Mutating a minibinder against a Gemmataceae JAB domain

The binder covers a patch of target surface made of a short helix, the loop leading into it and a neighboring strand. The patch mixes exposed hydrophobic side chains with several arginines and a few acidic residues. The target is a JAB domain-containing protein from a Gemmataceae bacterium, and the binder is an 82-residue helical miniprotein. All structures and binding outcomes here are predictions, untested by experiment.

Target sequence: MSLLDDQIIRSSLLQAWAESKPGTFEAHEEGGFILRDTDGALRVERWPRGGQNEIFVPLHPGGKRGDATIVATFHTHPNVGPDFQQEPSLTDIRAVRDDAELSHAEFEGEYVISHEQVYRIETDGRVRTIGETKTVLKID

Starting binder: SREEELARVREQLKEAKDAYLEQFAGTRNEEEQEELRNAYLFEAMEILDAAPGLSESQKEVEFNKAQASAREDVRELERQLQ

Here is the predicted structure of the unmutated complex.
């Protein structure tokens, strides 16, 4: 079962996408941790609002937030135009590949939500295309 | 110089993209196409890692341009192969 098949996770990602104001002059990055609590429940912990090309990632020693395990991260690429791209940036890829606190087996990588596609950056720096955003997030 | 290093990087990125597009055109298998794209991304990162005279900001710009350019050329290639 994919994390994105979970309705709580999918709804949280849709909310973050909407909050990022995609395609507008107010567009900004939103993101968060996808956490698994000790009872197995999934939830999202949002990061502080980002800028046009940056977002702050809170400290996560041991791949955890409190007692919850980080099983994925995500952020949005809501900007359009020639100075912006939908794909993960070099900085995005390096941030995932080089984060020693996210090397644990349960970490699936970082989802990047864009206008057309959802990508996943994996811990070796590979970028997978998960699918069309409207299909993956079930936007109707 | 920085100008010479940037010109070399851009030439290397173009050569890597051309090789990627040629290989992409040789397969219709989606998993193989994904692997080819990632091989191109890894090569681009190596090229930029070998350019210490470029700032991290300039490396970001060049990587992102190369990725976007490759995506556009792949889309054009796909249209031509219909």
């Amino acid at each position: 079962m994919s994390l994105l098949d979970d309705q709580i996770i999918r709804s949280s990602l849709l909310q973050a996408w909407a909050e990022s104001k995609p395609g507008t002059f107010e567009a900004h990055e939103e993101g968060g941790f996808i956490l698994r609590d000790t009872d197995g429940a999934l939830r999202v912990e949002r990061w502080p609002r980002g800028g046009q090309n940056e977002i702050f990632v809170p400290l996560h020693p041991g791949g955890k937030r409190g007692d919850a395990t980080i099983v994925a991260t995500f952020h949005t690429h809501p900007n359009v135009g020639p100075d912006f791209q939908q794909e993960p940036s070099l900085t995005d890829i390096r941030a995932v590949r080089d984060d020693a606190e996210l090397s644990h087996a349960e970490f699936e990588g970082e989802y990047v939500i864009s206008h057309e596609q959802v990508y996943r950056i994996e811990t070796d720096g590979r970028v997978r295309t998960i699918g069309e955003t409207k299909t993956v997030l079930k936007i109707d | 110089s920085r100008e010479e290093e940037l010109a070399r990087v851009r030439e290397q990125l173009k050569e890597a993209k051309d090789a990627y597009l040629e290989q992409f055109a040789g397969t219709r298998n989606e998993e193989e196409q994904e692997e080819l794209r990632n091989a191109y991304l890894f090569e681009a990162m190596e090229i930029l890692d070998a350019a210490p005279g470029l700032s991290e900001s300039q490396k970001e710009v060049e990587f992102n341009k190369a990725q976007a350019s490759a995506r556009e050329d792949v889309r054009e290639l796909e249209r031509q192969l219909q």

At the start, the binder's second helix lies along the target's strand, Gly125 to Thr129, and reaches across to Leu90, Ile93 and Arg94 on the target's helix. The binder's third helix meets that same helix and the preceding loop, Gln85 to Ser89. Every target residue named below is numbered 85 or higher; lower numbers belong to the binder. Each mutant is built on the running best, initially the starting design.

Mutant 1. Carrying E35R, F42Y, E60Q and F63W, the binder forms a predicted interaction far weaker than that of the running best. No reliable bound structure emerges, so only the old contacts offer clues. Glu35 pairs with the target's Arg126, which an arginine would probably repel. Phe42 rests against Gly125 and Arg126, Glu60 hydrogen-bonds to Ser89 and Thr91, and Phe63 covers Ser89, Leu90 and Ile93. Any of the four changes could be responsible.

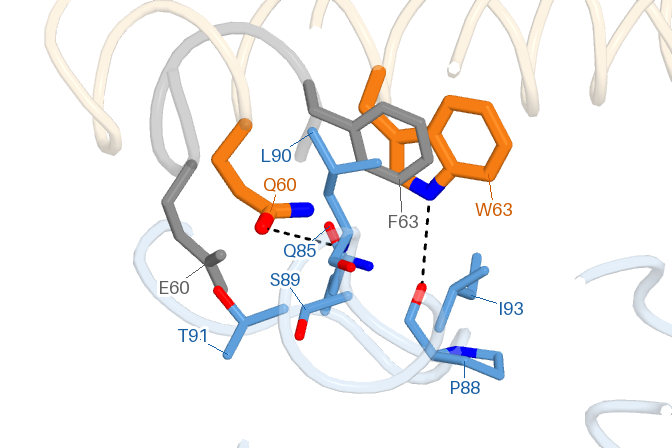
F63W and E60Q near target Ser89, Leu90, Thr91 and Ile93, with old side chains in gray, new ones in orange and target residues in blue. Only one of the repeated predictions is pictured each time, with dashes for its possible hydrogen bonds; the discussion ignores those that don't recur across predictions.

Mutant 2. Quick pass on Q23E with D49E: the pair seems to hurt predicted binding. Position 23, on the first helix, has no lasting contact with the target either way. Glu49 keeps the aspartate's salt bridge to Arg94 and also reaches Arg97. At the strand, however, binder Arg37 and Leu41 lose hold of Val127, and Glu34 slides from Arg128 to Thr129, which may outweigh the added charge pair.

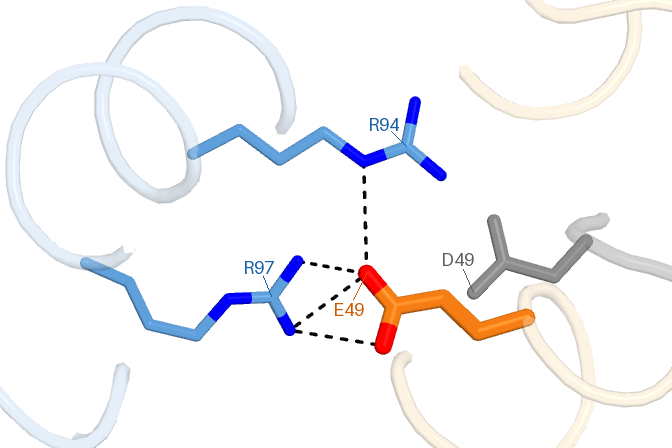
D49E with target Arg94 and Arg97.

Mutant 3. Relative to the running best, D49Q with E60F seems to strongly disfavor complex formation in the model. The binder finds no dependable placement. Glutamine lacks the charge that pairs Asp49 with Arg94, and phenylalanine cannot make Glu60's hydrogen bonds to Ser89 and Thr91. Either loss could matter.

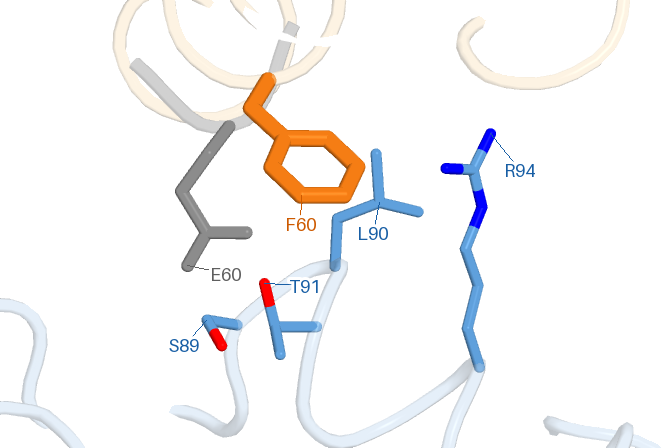
E60F with target Ser89, Leu90, Thr91 and Arg94.

Mutant 4. Per the model, binding after R37Q, N38Q, F42R and M45L moves sharply downward. The bound arrangement is too uncertain to read. In the running best, Arg37 and Asn38 hydrogen-bond to the backbone of target Val127, and Met45 touches Leu90 and Ile93. Those bonds may depend on side-chain reach, and Arg42 would put a positive charge beside Arg126, but the effects cannot be separated.

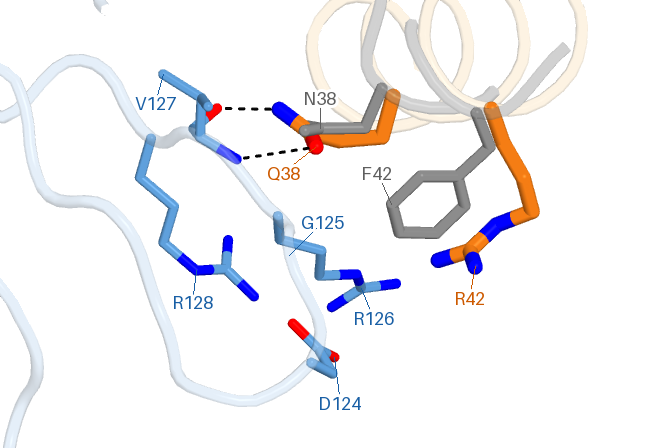
N38Q and F42R along the target segment from Asp124 to Arg128.

Mutant 5. In silico, the affinity of the E34K, E35N, M45N and Q67R variant declines relative to the running best. The binder shifts on the target. Lys34 and Asn35 give up the glutamates' contacts with Arg126, Arg128 and Thr129. Asn45 stays against Leu90 and hydrogen-bonds to Arg94 but leaves Ile93, while Arg67 keeps the bond to the Pro88 backbone and trades Glu87 for Gln85. Removing two acids from beside an arginine-bearing strand is one plausible cost.

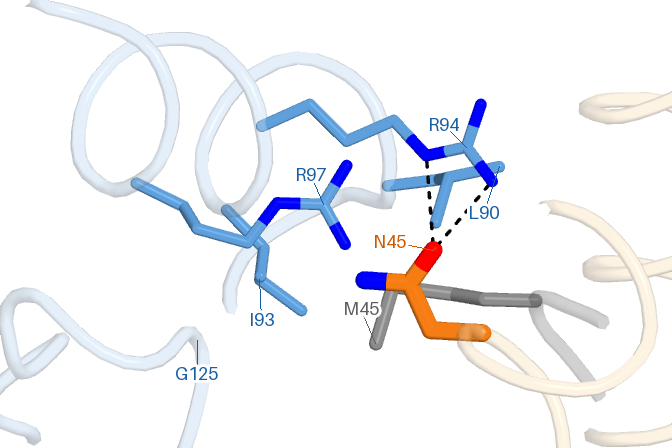
M45N with target Leu90, Ile93, Arg94, Arg97 and Gly125.

Mutant 6. In the A39D variant, the predicted interaction with the target is weakened. Ala39 has no regular partner, whereas Asp39 forms a salt bridge with Arg126. Meanwhile, binder Asn38 comes away from Arg126, Glu34 leaves Arg128 and Arg37 loses its bond to Val127. On this background, the new pair apparently does not repay the rearrangement along the strand.

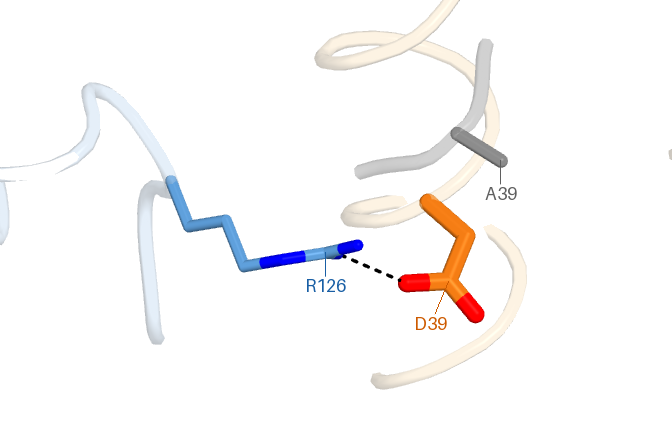
A39D with target Arg126.

Mutant 7. Carrying D49E alone, the binder forms a modelled interaction that about matches that of the running best. The longer acid again spans Arg94 and Arg97. Binder Leu41 gains contact with Ile93, while Gln67 lets go of Glu87 and Pro88, so gains and losses may cancel. D49E by itself therefore does not account for mutant 2. The starting design remains the running best.

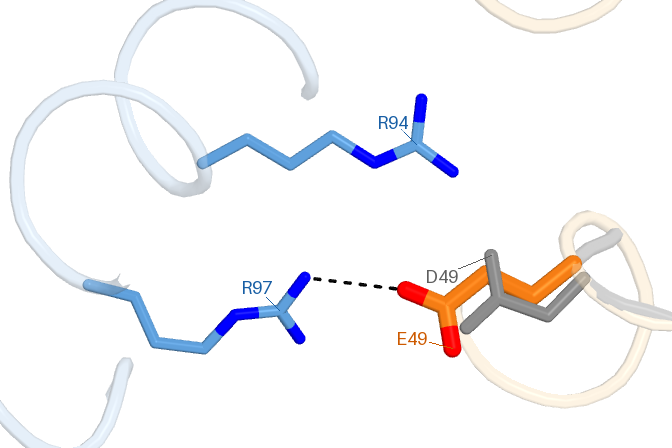
D49E beside target Arg94 and Arg97.

Mutant 8. Quick pass on F63I with R75F: predicted binding seems to suffer badly. Ile63 reaches only Leu90, dropping the ring's contacts with Ser89 and Ile93, and neighboring Asn64 loses Ser89 and its bond to the Leu90 backbone. Phe75 cannot replace Arg75's salt bridge with target Glu116. Hydrophobic coverage and a charge pair go together, so neither can be singled out.

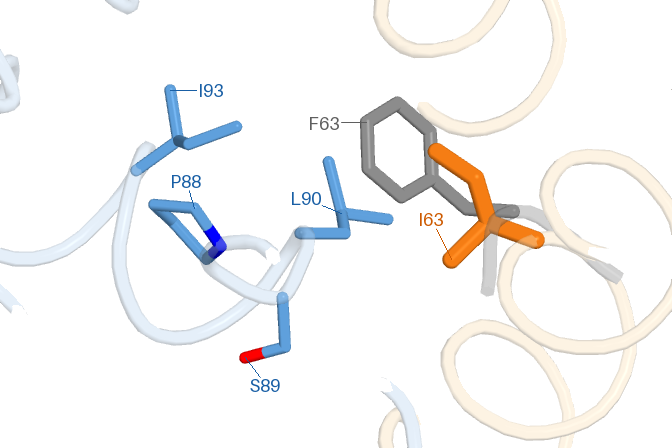
F63I with target Pro88, Ser89, Leu90 and Ile93.

Mutant 9. Relative to the running best, L48P with F63Y seems to heavily disfavor the predicted complex. No trustworthy docking results. Leu48 only grazes Leu90, but proline removes a backbone hydrogen-bond donor and could distort the second helix. Tyr63 adds a hydroxyl that may be hard to accommodate near Leu90 and Ile93.

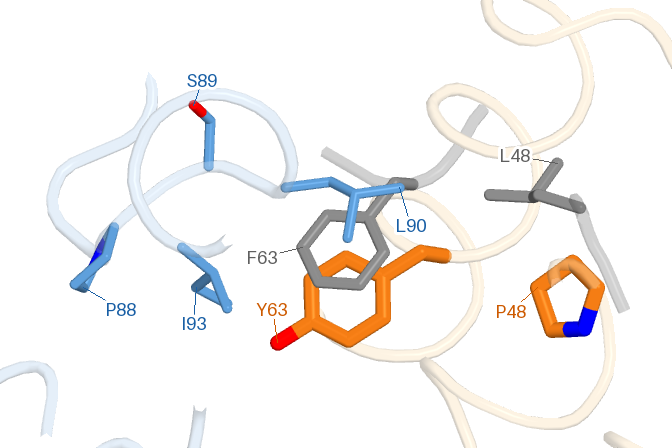
F63Y and L48P with target Pro88, Ser89, Leu90 and Ile93.

Mutant 10. Per the model, binding after F63M moves steeply downward. Like isoleucine, methionine retains Leu90 but misses Ser89 and Ile93. Farther away, the binder loses the Arg37 and Leu41 contacts with Val127 and the Asp49 bridge to Arg94. This single mutation suggests that hydrophobicity is not enough at position 63, and that the flat phenyl ring helps seat the whole binder.

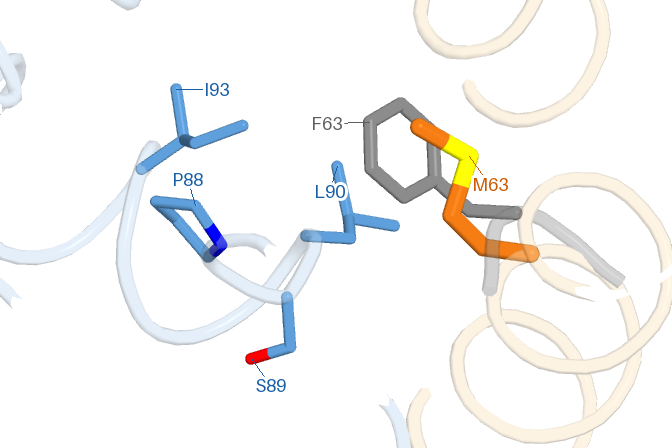
F63M with target Pro88, Ser89, Leu90 and Ile93.

Mutant 11. In silico, the affinity of the F42L and Q67R variant improves over the running best. Leu42 covers Gly125 and Arg126 as phenylalanine does. Arg67 retains glutamine's contacts with Glu87 and Pro88, adding a salt bridge to Glu87 and a hydrogen bond to Gln85. Binder Arg37 turns from Val127 to Glu87, and Leu41 also leaves Val127, while Glu35 picks up Arg128 and Asp49 picks up Arg97. Better charge matching is a plausible cause, though Q67R also appears in mutant 5 and is never tested alone. Both mutations are carried forward.

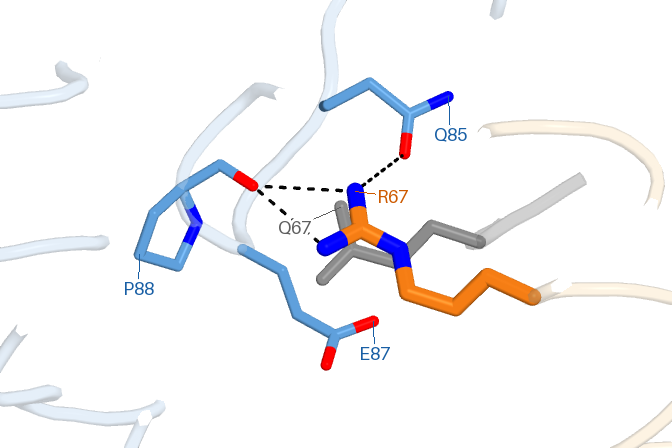
Q67R with target Gln85, Glu87 and Pro88.

Mutant 12. In the M45I variant, the computed interaction with the target is strengthened. Ile45 keeps methionine's contacts with Leu90 and Ile93 but no longer reaches Gly125, and binder Arg67 loses its bond to Gln85. The contacts do not explain the gain; perhaps a compact, less flexible side chain fits this hydrophobic spot at lower cost. M45I joins the running best.

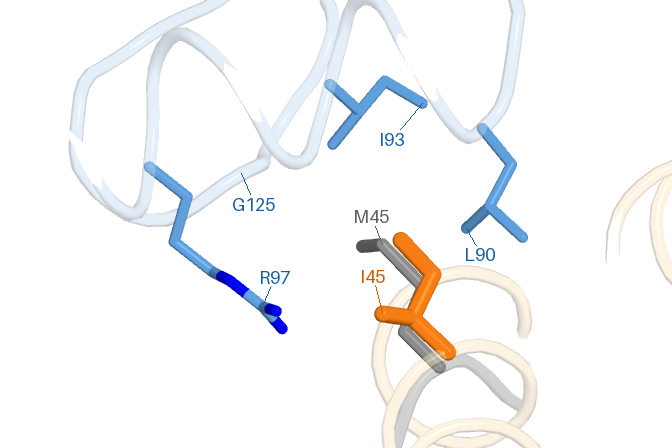
M45I with target Leu90, Ile93, Arg97 and Gly125.

Mutant 13. Carrying N38F, D49S, F63V and R71F, the binder forms a predicted interaction much weaker than that of the running best. Its position on the target is unresolved. The new side chains cannot reproduce Asn38's bond to the Val127 backbone, Asp49's bridges to Arg94 and Arg97, or Arg71's bridge to Glu87. Valine also removes the ring at position 63, which mutant 10 suggests is costly in itself.

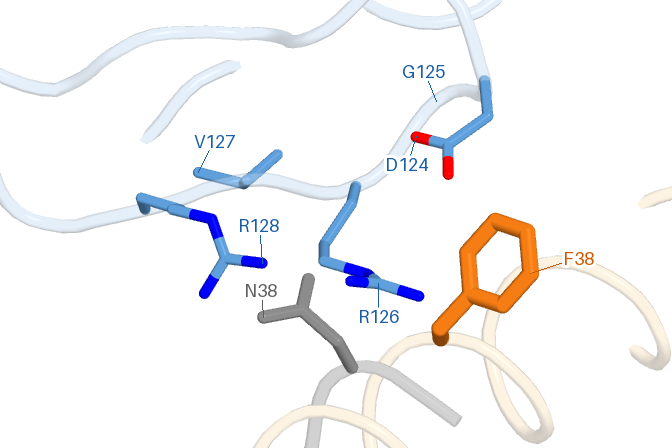
N38F beside the target segment from Asp124 to Arg128.

Mutant 14. Quick pass on L48F, E60N, N64P and R67D: the set seems very harmful to predicted binding. With no credible complex to inspect, explanations are tentative. Asn60 may be too short for Glu60's bonds to Leu90 and Thr91. Proline replaces Asn64, which lies against Gln85, and may kink the third helix. Asp67 would face Glu87 with a like charge, and Phe48 adds bulk where leucine just brushes Leu90 and Arg94.

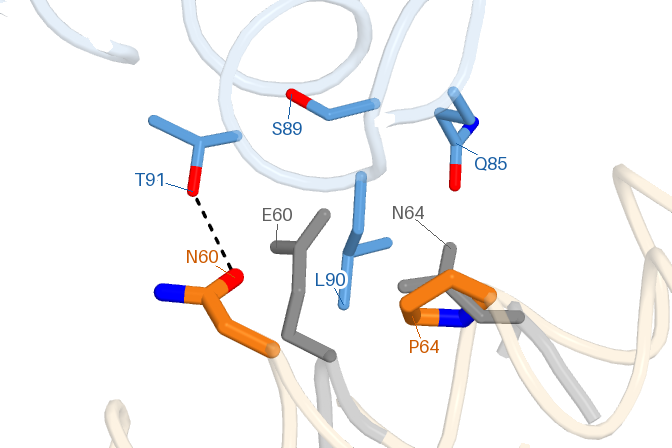
E60N and N64P with target Gln85, Ser89, Leu90 and Thr91.

Mutant 15. Relative to the running best, E34L, D49Y, E56W and R71N together seem to disfavor the modelled complex. Leu34 loses the bond to the Thr129 backbone, and Asn71 only skims Glu87. Tyr49 hydrogen-bonds to Asp98, while Trp56 lies against Leu90 and Arg94 and bonds to Thr91. These new contacts apparently cannot replace the salt bridges that the old residues make with Glu87, Arg94 and Arg97.

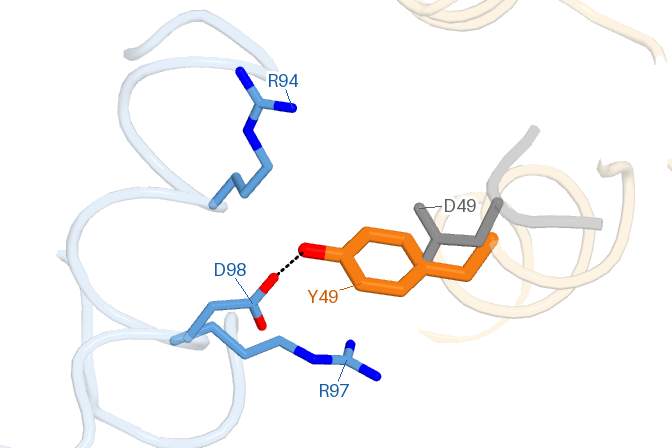
D49Y with target Arg94, Arg97 and Asp98.

Mutant 16. Per the model, binding after R37K, A39D, D49E and E72D moves upward. Lys37 preserves the bridge to Glu87, and Asp39 adds one to Arg126. Glu49 keeps Arg94 and Arg97 and nestles against Arg94, despite approaching the like charge of Asp98. Position 72 stays clear of the target, and binder Glu34 regains Arg128. Alone on the starting design, A39D hurts and D49E is neutral, so the gain may depend on the new background or the accompanying mutations. Notably, Asn38 now stays against Arg126 alongside Asp39. All four are carried forward.

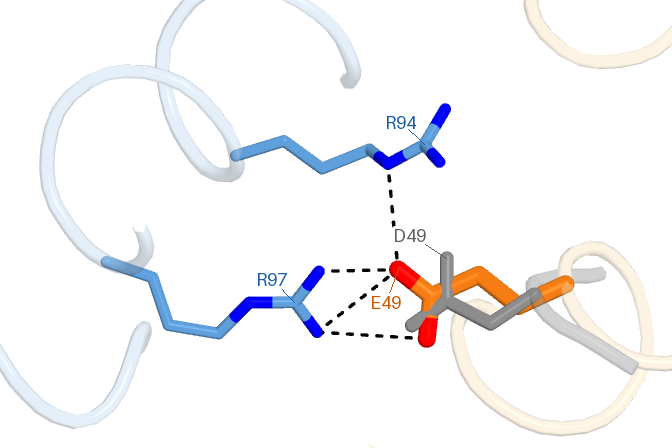
D49E next to target Arg94 and Arg97.

Mutant 17. In silico, the affinity of the L42Y and E60M variant falls far below that of the running best. Tyr42 makes only glancing contact with Asp124 and Arg126, where leucine sits against Gly125 and Arg126. Met60 loses the hydrogen bonds to the Leu90 and Thr91 backbone and the Thr91 side chain. Binder Glu34 and Glu35 also lose bridges to Arg128 and Arg126, respectively. Both regions loosen, so either mutation may contribute.

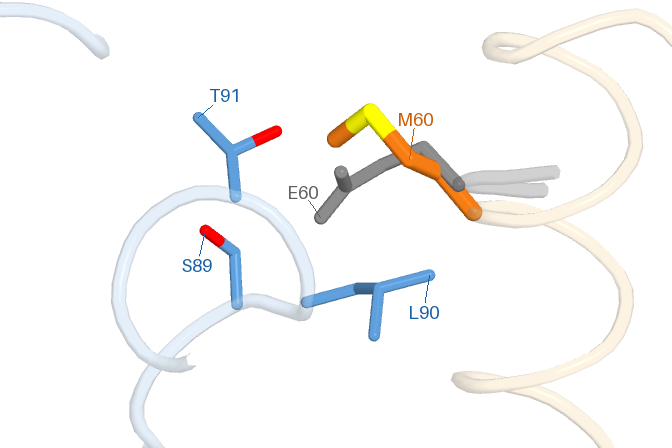
E60M with target Ser89, Leu90 and Thr91.

Mutant 18. In the Q23E and K59R variant, the predicted interaction with the target is essentially preserved. Position 23 again stays out of the interface. Lys59 brushes Leu90, and Arg59 lightly touches both Leu90 and Arg94. Such marginal contacts fit the neutral result, and neither mutation is kept.

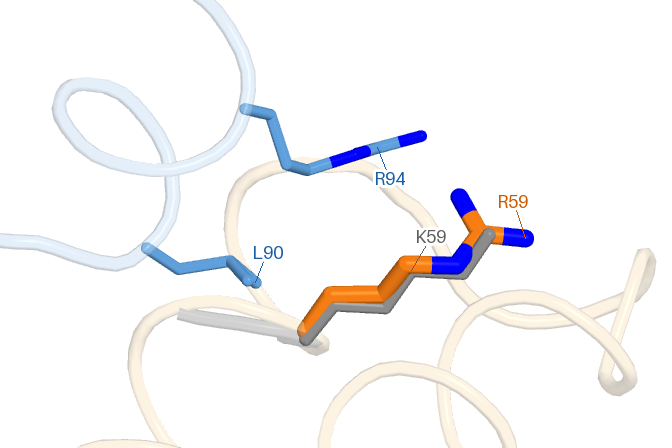
K59R with target Leu90 and Arg94.

The overall best is mutant 16, which carries R37K, A39D, F42L, M45I, D49E, Q67R and E72D. It is predicted to bind far better than the starting design, with a confidently modelled interface.

Final binder: SREEELARVREQLKEAKDAYLEQFAGTRNEEEQEELKNDYLLEAIEILEAAPGLSESQKEVEFNKARASARDDVRELERQLQ

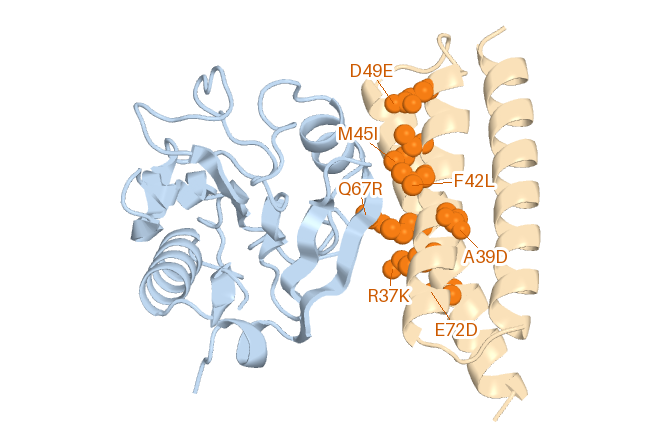
The whole final complex, with the target in pale blue, the binder in pale orange and side chains that differ from the start as orange spheres.

For this target, the predictions favor a hydrophobic center over Leu90 and Ile93, supplied by the binder's Phe63 and Ile45. These positions have the clearest evidence, since each is mutated alone. Beside them, Leu42 suits the surface at Gly125 and Arg126. Glu60 hydrogen-bonds to the start of the target's helix, and Asn38 to the Val127 backbone. Every mutant replacing either fares far worse in the model, though always with other mutations present.

Around that center, the predictions favor complementary charge. Acids at binder positions 34, 35 and 39 face Arg126 and Arg128, and acids at 49 and 56 face Arg94, with 49 also reaching Arg97. Lys37, Arg67 and Arg71 gather around Glu87. An extra salt bridge is no guarantee, particularly when neighboring contacts give way. The models argue against replacing Phe63 and, less directly, against tyrosine or arginine at 42, prolines in the binding helices, and reversing or removing the charges that meet the target's arginines and Glu87.